The nanobody covers a patch of the HAD-like domain containing protein from an uncultured Caudovirales phage. The patch centres on a loop carrying exposed tryptophans, with a lysine beside it and a short serine-to-tyrosine stretch nearby. Neither structures nor outcomes were measured: each effect on binding is a computed judgement, drawn from how a structure prediction model rated the interface.

Target sequence: MKLSFDFDGTLSRIDVQEYAKSLVESGHEVWIITSRYSAEAGMEKGWPWIEQQNLAVFSVAEECGILTERIIFTNGEAKINWIKSQGFAFHLDDDVDELMKISEGQDPCRPVNVDHFEWKKTCNVR

Starting nanobody sequence: QVQLVESGGGLVQAGGSLRLSCAASGSILSNNTAGWYRQAPGKQRELVAAINEDDIINYADSVKGRFTLSRDNAKNTVYLQMNSLKPEDTAVYYCNVDYGRDYWGQGTQVTVSS

This is the structural model for those sequences.
């Protein structure tokens, strides 16, 4: 399956990292889609600290076995713009507004709220 | 829902001072990157000053030493103290916050007359 995870409030949590790592080890295609700025876009916006702050994203990706080319920085834009028509089965996030935009879309991707108590059961990947 | 409200703009003589304020609902300005941008007619919007969650500040070279960005966490407000104003500082000033996505205020006009 092809899945995407937010970073802040999602993959930044150890329990979510453990789940994502298990998906990669099982042969699933796992992506990070974060509203964070890329280092290049951050510099252009006058935020020179972004590169250093983004080290956490790359460190977690490496720990989970997520390939660097599967990390998308939306630079503050809505994640549905990168999810639509890209074959994602699930998108995992803590941001209700982002999840609602995906749910309201006409895309087969299913949003999963990682703040829901039994979120892993909702994300039924076998 | 995030709302940013700018205030403090107006007309001022060259060499004068203004203080801009940006207030937000909730705590979004105290723990996130926030700042001020400006846009003069016919020009691209440019950074004036930004502050990150660790209180590290970046100023545009054109305003260094004249402008001071600060944050009041108790009031969820960021301030831009603008001193020694010049006619080239005339622009619409926008508050910005990065809170999972990019939020902008509607802008406040600053006009510096010679």
């Amino acid at each position: 399956m092809k899945l995407s995870f937010d970073f802040d409030g999602t993959l930044s949590r150890i329990d979510v990292q453990e789940y994502a790592k298990s998906l990669v080890e099982s042969g699933h295609e796992v992506w990070i889609i974060t509203s964070r700025y890329s280092a290049e876009a951050g510099m252009e916006k006058g935020w020179p600290w972004i590169e250093q702050q983004n080290l956490a994203v790359f460190s977690v990706a490496e720990e989970c076995g997520i390939l660097t080319e599967r990390i998308i920085f939306t630079n503050g834009e809505a994640k549905i713009n990168w999810i639509k028509s890209q074959g994602f089965a699930f998108h995992l996030d803590d941001d209700v507004d982002e999840l609602m935009k995906i749910s309201e879309g006409q895309d087969p991707c299913r949003p999963v709220n990682v703040d829901h108590f039994e979120w892993k059961k909702t994300c039924n990947v076998r | 829902q995030v709302q940013l409200v700018e205030s403090g703009g107006g007309l001022v003589q060259a060499g004068g001072s203004l203080r801009l304020s940006c207030a937000a609902s909730g705590s979004i300005l105290s723990n996130n990157t926030a700042g001020w941008y400006r846009q003069a007619p016919g020009k691209q919007r440019e950074l004036v000053a930004a502050i990150n969650e660790d209180d590290i500040i970046n100023y545009a070279d054109s305003v260094k030493g004249r402008f001071t960005l600060s944050r009041d966490n108790a009031k969820n407000t960021v301030y831009l103290q603008m001193n020694s104003l010049k006619p080239e500082d005339t622009a619409v000033y926008y508050c910005n916050v990065d809170y999972g996505r990019d939020y902008w205020g509607q802008g406040t006009q600053v006009t510096v007359s010679s």

Numbering is sequential along each chain. In the starting model, the binder's Thr33, Ala50, Asn52, Ile56 and Asn58 lay against target Trp49, and Thr33 and Asp98 against target Trp47. The binder's Tyr37, Asp102 and Trp104 gathered around target Lys45. In CDR3, the backbone of Gly100 hydrogen-bonded to target Ser35, while Arg101 sat near the like-charged target Lys101.

### Variant 1: Gly100 to Arg

This CDR3 substitution replaced a residue whose only contact was its backbone hydrogen bond to target Ser35. The result was a predicted gain, and Arg100 was carried forward. The backbone bond remained, and the new side chain formed salt bridges with target Asp94 and Asp95, although Thr33 lost its packing on Trp49. Opposite charges probably account for the improvement.

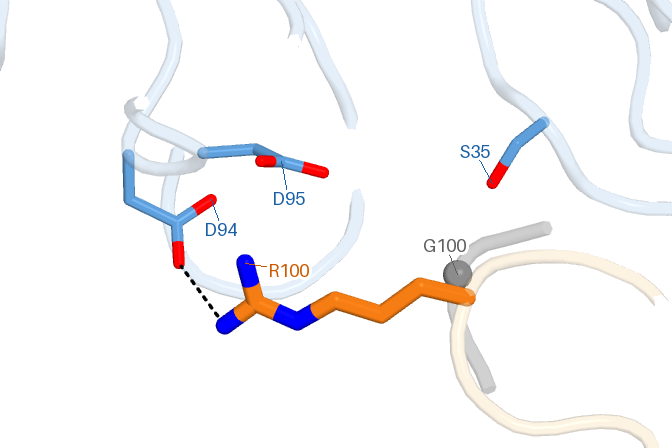
Gly100 to Arg, with the old side chain in gray, the new one in orange and target residues Ser35, Asp94 and Asp95 in blue. Dashes in these pictures mark polar contacts in a single prediction; the description keeps to bonds found in a majority of the models.

### Variant 2: Ala50 to Asn and Asn52 to Ser

Both CDR2 residues had packed against target Trp49. Together the substitutions were computed to be strongly unfavorable, and the best design so far stood. The new contacts could not be read reliably from the model. A polar side chain at position 50 may suit the tryptophan surface poorly, but the pair was not separated.

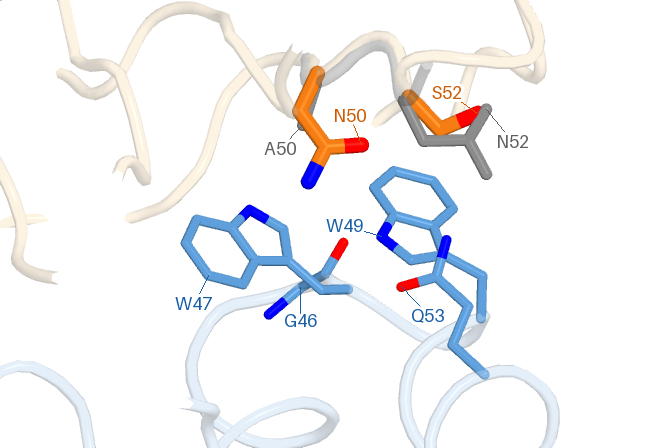
Ala50 to Asn and Asn52 to Ser, laid onto the earlier pose near target Gly46, Trp47, Trp49 and Gln53.

### Variant 3: Asp102 to Met

Asp102, in CDR3, had hydrogen-bonded to target Tyr37 and formed a salt bridge with target Lys45. Its replacement brought a large predicted loss and was not kept. No trustworthy placement emerged for Met102. The likely reason is charge: methionine is neutral and cannot pair with the lysine.

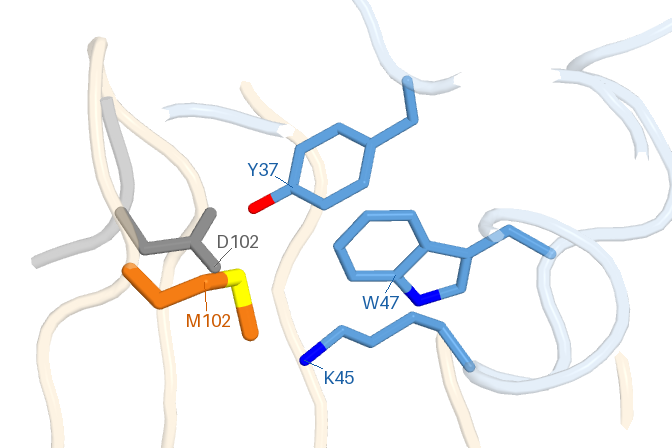
Asp102 to Met, near target Tyr37, Lys45 and Trp47.

### Variant 4: Asn31 to Ile and Asp98 to Phe

Asn31, in CDR1, had no steady contact with the target; Asp98, in CDR3, packed on target Trp47. With both replaced, the modelled interaction became much stronger, and both substitutions were carried forward. Phe98 packed on target Tyr37, Trp47 and Gly76, and Asp102 now also packed on Tyr37. Glu53 lost a hydrogen bond to target Gln53. Ile31 still touched nothing steadily, so an aromatic ring among aromatic neighbors is the likelier source of the gain, though the pair was tested together.

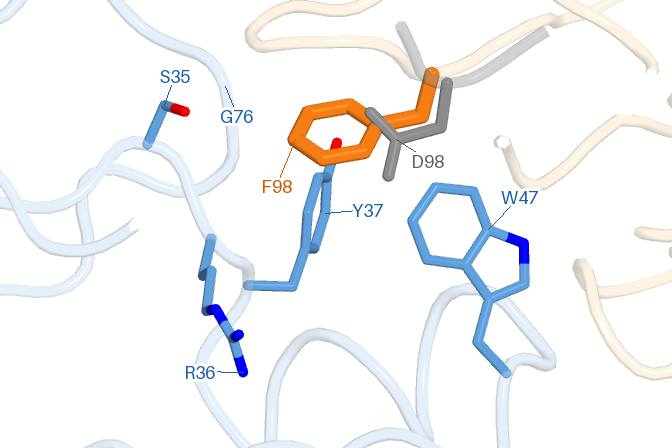
Asp98 to Phe, with target Ser35, Arg36, Tyr37, Trp47 and Gly76.

### Variant 5: Asn58 to Asp, Asn96 to Leu, Phe98 to Met and Asp102 to Lys

Asn58 had hydrogen-bonded to the backbone of target Gly46 and packed on Pro48 and Trp49. Asn96 hydrogen-bonded to target Lys45, Phe98 held its aromatic contacts, and Asp102 paired with Lys45. The combination gave a large predicted loss, leaving the best design so far in place. The modelled pose was too uncertain to assign new contacts. Lys102 would put like charge near Lys45, a plausible contributor, but the four effects cannot be separated.

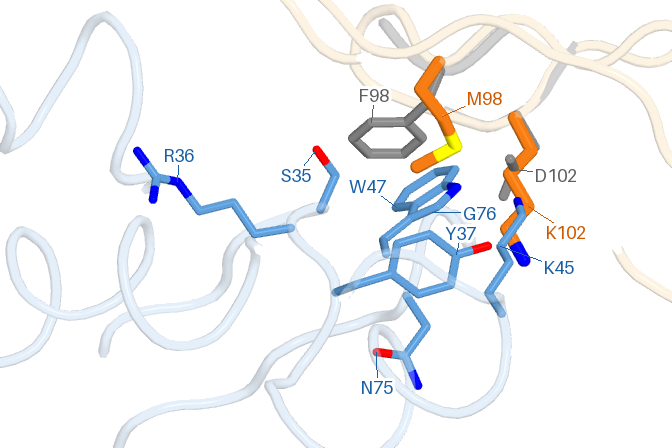
Asp102 to Lys and Phe98 to Met, laid onto the earlier pose near target Ser35, Arg36, Tyr37, Lys45, Trp47, Asn75 and Gly76.

### Variant 6: Leu29 to Tyr, Ser30 to Gly, Ala34 to Met and Tyr99 to Asp

The first three positions lie in CDR1 and the last in CDR3; none had a steady target contact. The set was computed to be favorable, and all four substitutions were carried forward. Tyr29 hydrogen-bonded through its side chain to the backbone of target Gly9. Asn32 gained a hydrogen bond to target Gln53, while Asn96 lost its bond to Lys45. Tyrosine's added polar group may have helped, but the other three changes came with it.

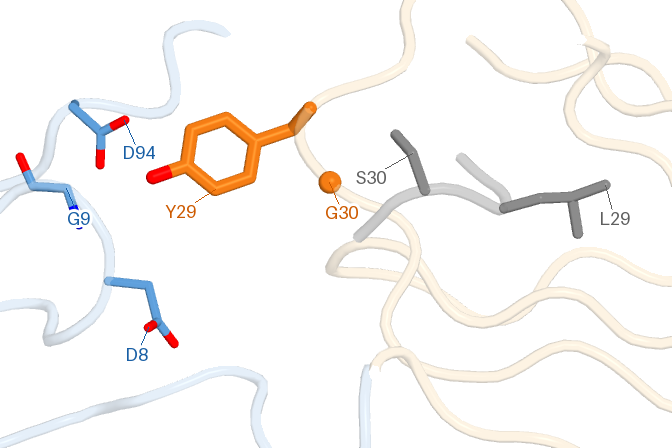
Leu29 to Tyr and Ser30 to Gly, with the old binder laid onto the new pose near target Asp8, Gly9 and Asp94.

### Variant 7: Ala50 to Tyr and Asn58 to Gly

In CDR2, Ala50 packed on target Trp49, while Asn58 bonded to the backbone of Gly46 and packed on Pro48 and Trp49. The modelled interaction weakened greatly, and neither substitution was kept. Tyr50 reached both Trp47 and Trp49, but Gly58 made no steady contact. Framework contacts to Lys45 from Tyr37 and Trp104 also disappeared. Glycine has no side chain to replace asparagine's contacts, a probable part of the loss.

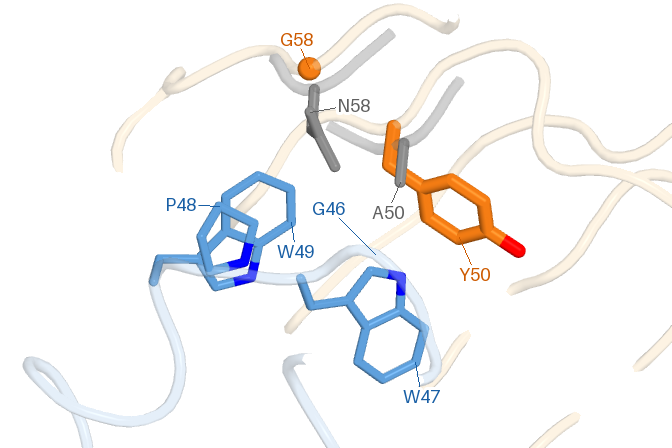
Ala50 to Tyr and Asn58 to Gly, beside target Gly46, Trp47, Pro48 and Trp49.

### Variant 8: Thr33 to Pro

Thr33 had packed on target Trp47 and hydrogen-bonded to Trp49. Its substitution left predicted binding about level, so the best design so far was retained. Pro33 kept the Trp47 contact but not the hydrogen bond. Elsewhere, Arg100 lost its salt bridge with Asp94, while Glu53 and Asn96 regained hydrogen bonds to Gln53 and Lys45. These exchanges may have offset one another.

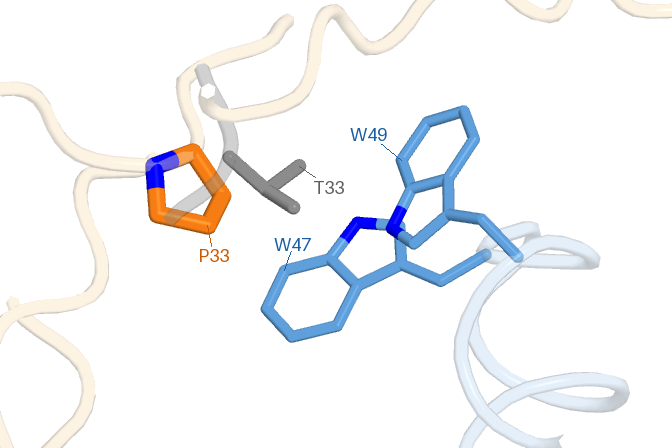
Thr33 to Pro, facing target Trp47 and Trp49.

### Variant 9: Phe98 to Ile and Arg100 to Asn

Phe98 packed on target Tyr37, Trp47 and Gly76; Arg100 paired with Asp94 and Asp95 and used its backbone to bond Ser35. Replacing both was computed to be highly unfavorable, and the design was set aside. Ile98 retained only Trp47, and Asn100 made only marginal contact with Gly76 and Asp97. Aromatic surface and positive charge were lost together, so this variant cannot apportion the damage.

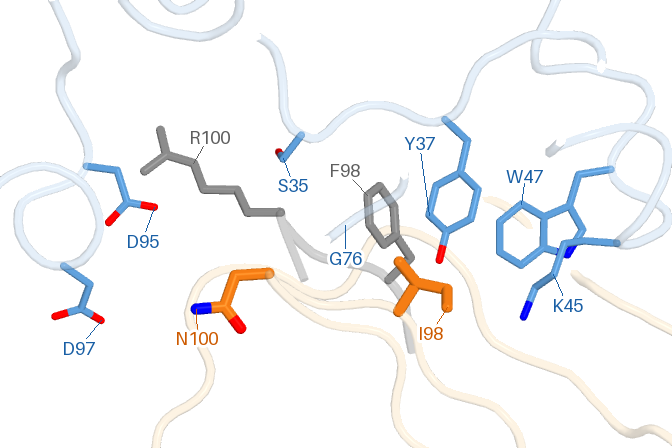
Phe98 to Ile and Arg100 to Asn, among target Ser35, Tyr37, Lys45, Trp47, Gly76, Asp95 and Asp97.

### Variant 10: Asn96 to Ser

Asn96 had only marginal contact with target Lys45 and Trp47. Shortening it made no real difference to the prediction, and the best design so far was unchanged. Ser96 had no steady contact, and Trp104 no longer packed on Lys45, while Leu47 gained packing on Gly46. The little that Asn96 contributed probably explains the tolerance.

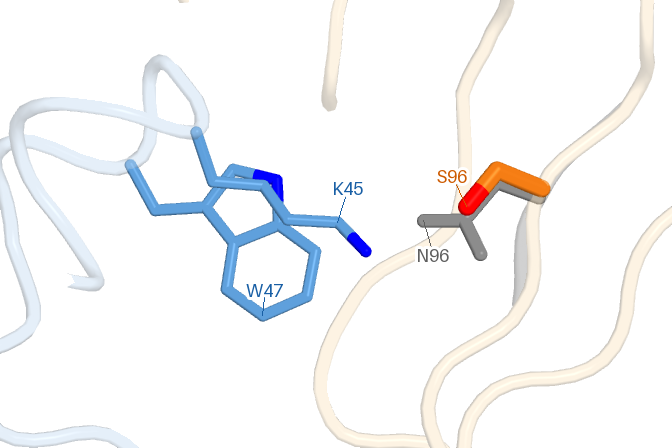
Asn96 to Ser, near target Lys45 and Trp47.

### Variant 11: Ile51 to Phe

Ile51, in CDR2, grazed target Trp49. The substitution brought a predicted loss and was not carried forward. Phe51 still only grazed Trp49, but the hydrogen bonds from Asn32 to Gln53 and from Thr33 to Trp49 were gone. The larger ring may have disturbed its surroundings, although the contacts do not establish this.

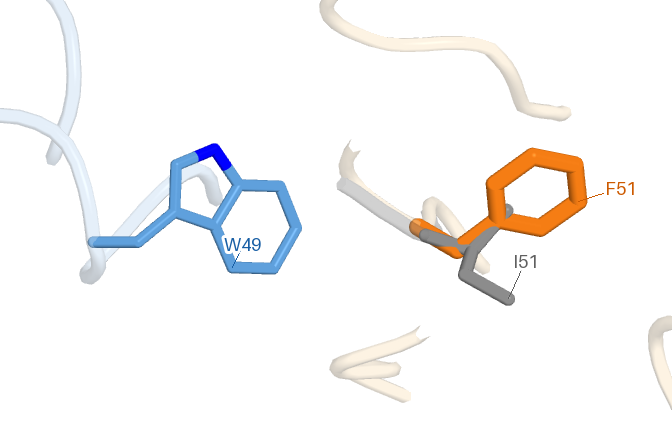
Ile51 to Phe, near target Trp49.

### Variant 12: Asn32 to Asp and Ile51 to Val

Asn32 had hydrogen-bonded to target Gln53, and Ile51 lightly touched Trp49. Predicted binding stayed about the same, so neither substitution was adopted. Asp32 had no steady contact, Val51 kept the light touch, and Thr33 lost its bond to Trp49. Valine's similar size and nonpolar character may explain its tolerance; the hydrogen bonds appeared dispensable here.

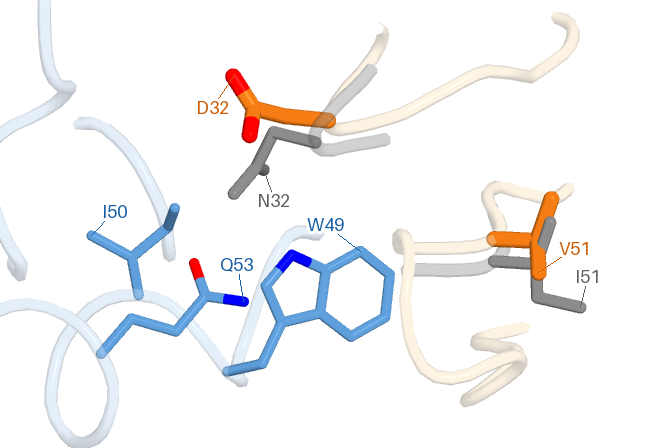
Asn32 to Asp and Ile51 to Val, near target Trp49, Ile50 and Gln53.

### Variant 13: Tyr29 to Leu, Gly30 to Ser, Phe98 to Asp and Arg100 to Gly

Tyr29 had bonded to the backbone of target Gly9, and Gly30 touched nothing steadily. Phe98 and Arg100 held their aromatic and acidic neighbors. The outcome was a large predicted loss, and the best design so far remained. Leu29 and Ser30 made no steady contacts, Asp98 reached only Trp47, and Gly100 merely grazed Ser35 and Gly76. Losing the aromatic ring at position 98 is a likely contributor, but the changes were made together.

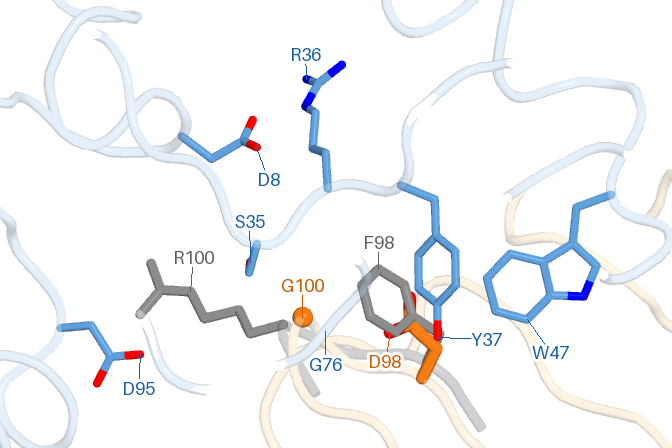
Phe98 to Asp and Arg100 to Gly, near target Asp8, Ser35, Arg36, Tyr37, Trp47, Gly76 and Asp95.

### Variant 14: Thr33 to Val and Arg100 to Asn

Thr33 packed on target Trp47 and bonded to Trp49, while Arg100 paired with Asp94 and Asp95. Little changed in the prediction, and the best design so far was kept. Val33 packed on both tryptophans, whereas Asn100 only grazed Ser35, Gly76 and Asp95. Valine's nonpolar contact may have compensated for the lost charge pairing, but the contacts cannot prove it.

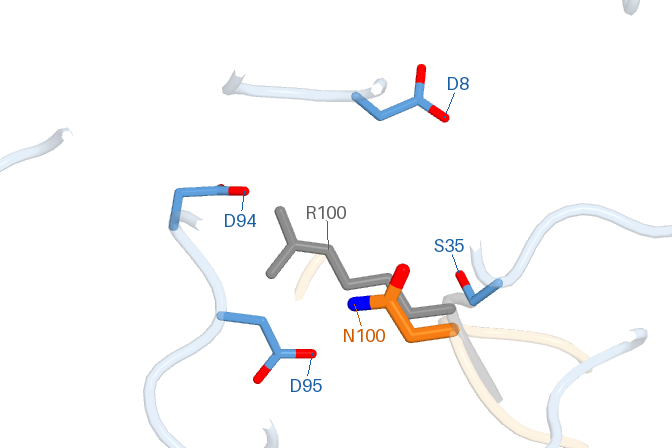
Arg100 to Asn, near target Asp8, Ser35, Asp94 and Asp95.

### Variant 15: Arg101 to Lys

The binder's Arg101 formed salt bridges with target Asp95 and Asp97 but also lay near the like-charged target Lys101. Its replacement was computed to be nearly neutral and was not adopted. The binder's Lys101 only brushed Gly76. Lost attraction and relieved repulsion may have roughly cancelled.

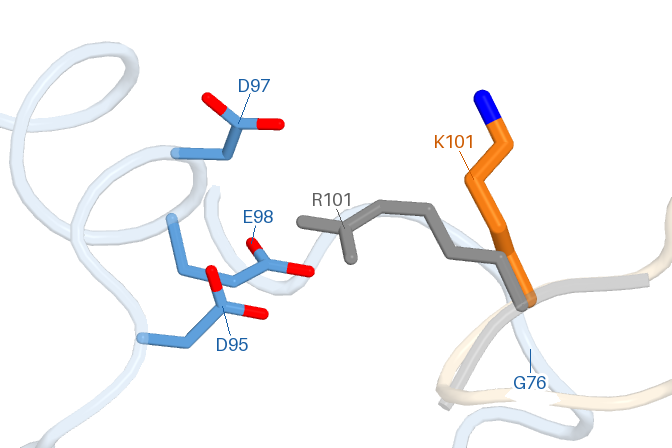
Arg101 to Lys, near target Gly76, Asp95, Asp97 and Glu98.

### Variant 16: Asn32 to Phe, Thr33 to Arg, Glu53 to Asp and Asp102 to Asn

Asn32 had bonded to target Gln53, Thr33 contacted Trp47 and Trp49, Glu53 barely met Gln53, and Asp102 engaged Tyr37 and Lys45. The modelled interaction became far weaker, and the set was rejected. Its contacts could not be placed with confidence. Removing the negative charge opposite Lys45 probably hurt, though three other changes accompanied it.

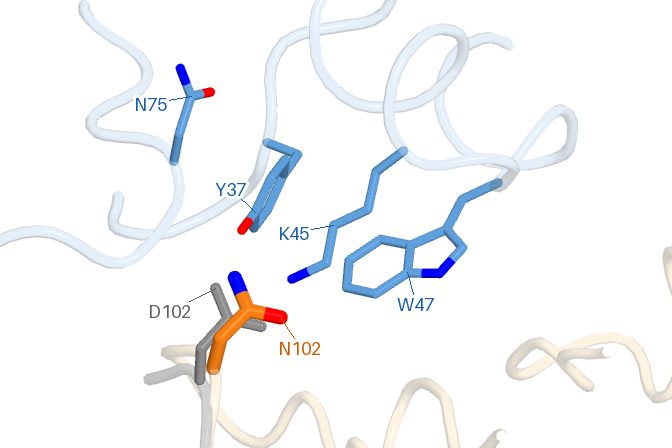
Asp102 to Asn, laid onto the earlier pose near target Tyr37, Lys45, Trp47 and Asn75.

### Variant 17: Phe98 to Arg

Phe98 packed on target Tyr37, Trp47 and Gly76. Its substitution was computed to be unfavorable, and the phenylalanine stayed. Arg98 still packed on Tyr37 and Trp47 and hydrogen-bonded to the backbone of Ser35, but lost Gly76. Trp104 also left Lys45. A charged side chain was evidently a poorer predicted match than an aromatic one, even with the added bond.

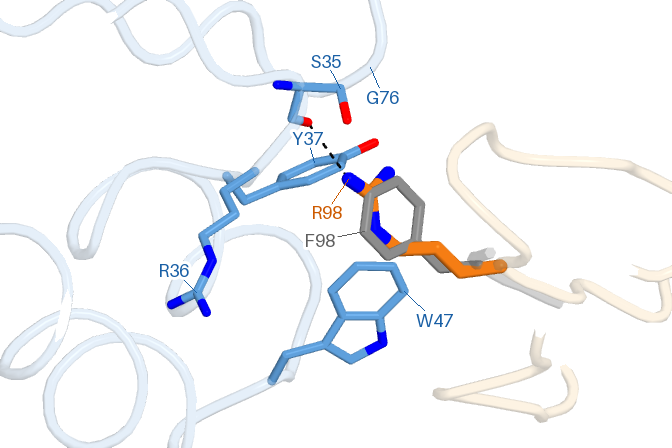
Phe98 to Arg, near target Ser35, Arg36, Tyr37, Trp47 and Gly76.

### Variant 18: Phe98 to Ile

The same aromatic contacts were at stake, this time with Arg100 intact. A large predicted loss followed, so Phe98 was retained. Ile98 packed only on Trp47; Tyr37 and Trp104 no longer packed on Lys45, and Asp102 no longer packed on target Tyr37. Nonpolar character alone seems insufficient without the aromatic ring.

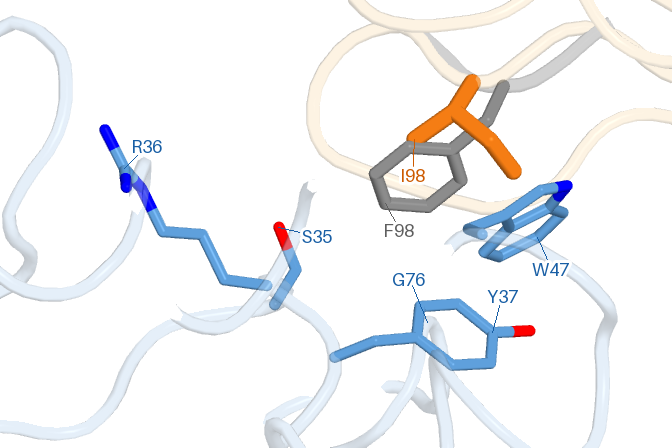
Phe98 to Ile, near target Ser35, Arg36, Tyr37, Trp47 and Gly76.

### Variant 19: Thr33 to Pro and Phe98 to Leu

Thr33 touched target Trp47 and Trp49, and Phe98 held Tyr37, Trp47 and Gly76. Together the substitutions gave a large predicted loss and were not adopted. No dependable contacts could be assigned. Since Thr33 to Pro alone had been nearly neutral, the loss of the aromatic ring at position 98 is the likelier cause.

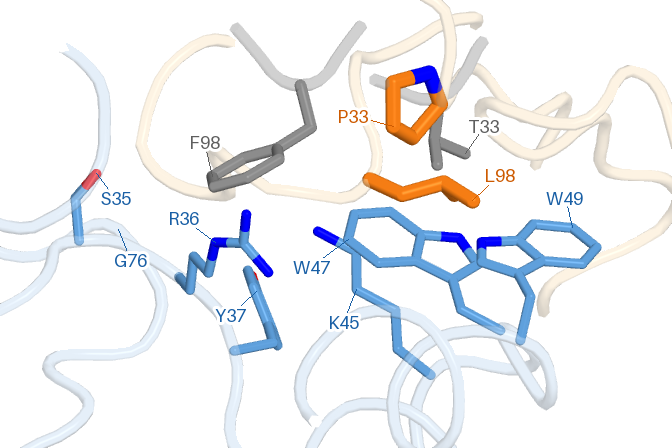
Thr33 to Pro and Phe98 to Leu, laid onto the earlier pose near target Ser35, Arg36, Tyr37, Lys45, Trp47, Trp49 and Gly76.

### The overall best design

The design from variant 6 remained the best overall, with a large predicted gain over the start. It combined Leu29 to Tyr, Ser30 to Gly, Asn31 to Ile, Ala34 to Met, Asp98 to Phe, Tyr99 to Asp and Gly100 to Arg.

Final nanobody sequence: QVQLVESGGGLVQAGGSLRLSCAASGSIYGINTMGWYRQAPGKQRELVAAINEDDIINYADSVKGRFTLSRDNAKNTVYLQMNSLKPEDTAVYYCNVFDRRDYWGQGTQVTVSS

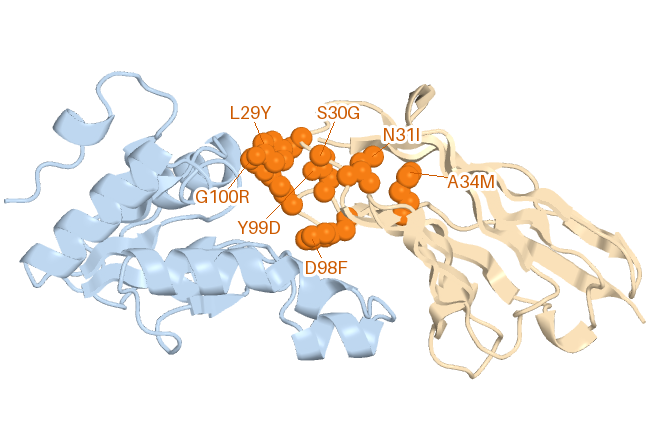
The whole final complex, with the target in pale blue, the binder in pale orange and the side chains that differ from the start as orange spheres.

### What this target wants from a binder

The predictions favored an aromatic side chain at position 98, set among target Tyr37, Trp47 and Gly76. Isoleucine and arginine each lost ground there when tested alone, and methionine, leucine and aspartate fared badly in combinations. Position 102 favored an acidic residue facing target Lys45: methionine alone was strongly unfavorable, and lysine and asparagine appeared only in losing sets.

In CDR2, the predictions favored keeping small, nonpolar Ala50 and the contacts of Asn58, although their replacements were never tested singly. At position 51, phenylalanine was unfavorable, while valine was tolerated alongside another change.

Arginine at position 100 helped when introduced beside the target's acidic Asp94 and Asp95, yet asparagine was tolerated there alongside Thr33 to Val, so its charge was useful rather than clearly essential. Positions 33, 96 and 101 accepted some modest changes. Tyr29 belonged to a favorable set, but its own share remains unresolved. Above all, the predictions advise against giving up the aromatic ring at 98 or the negative charge at 102.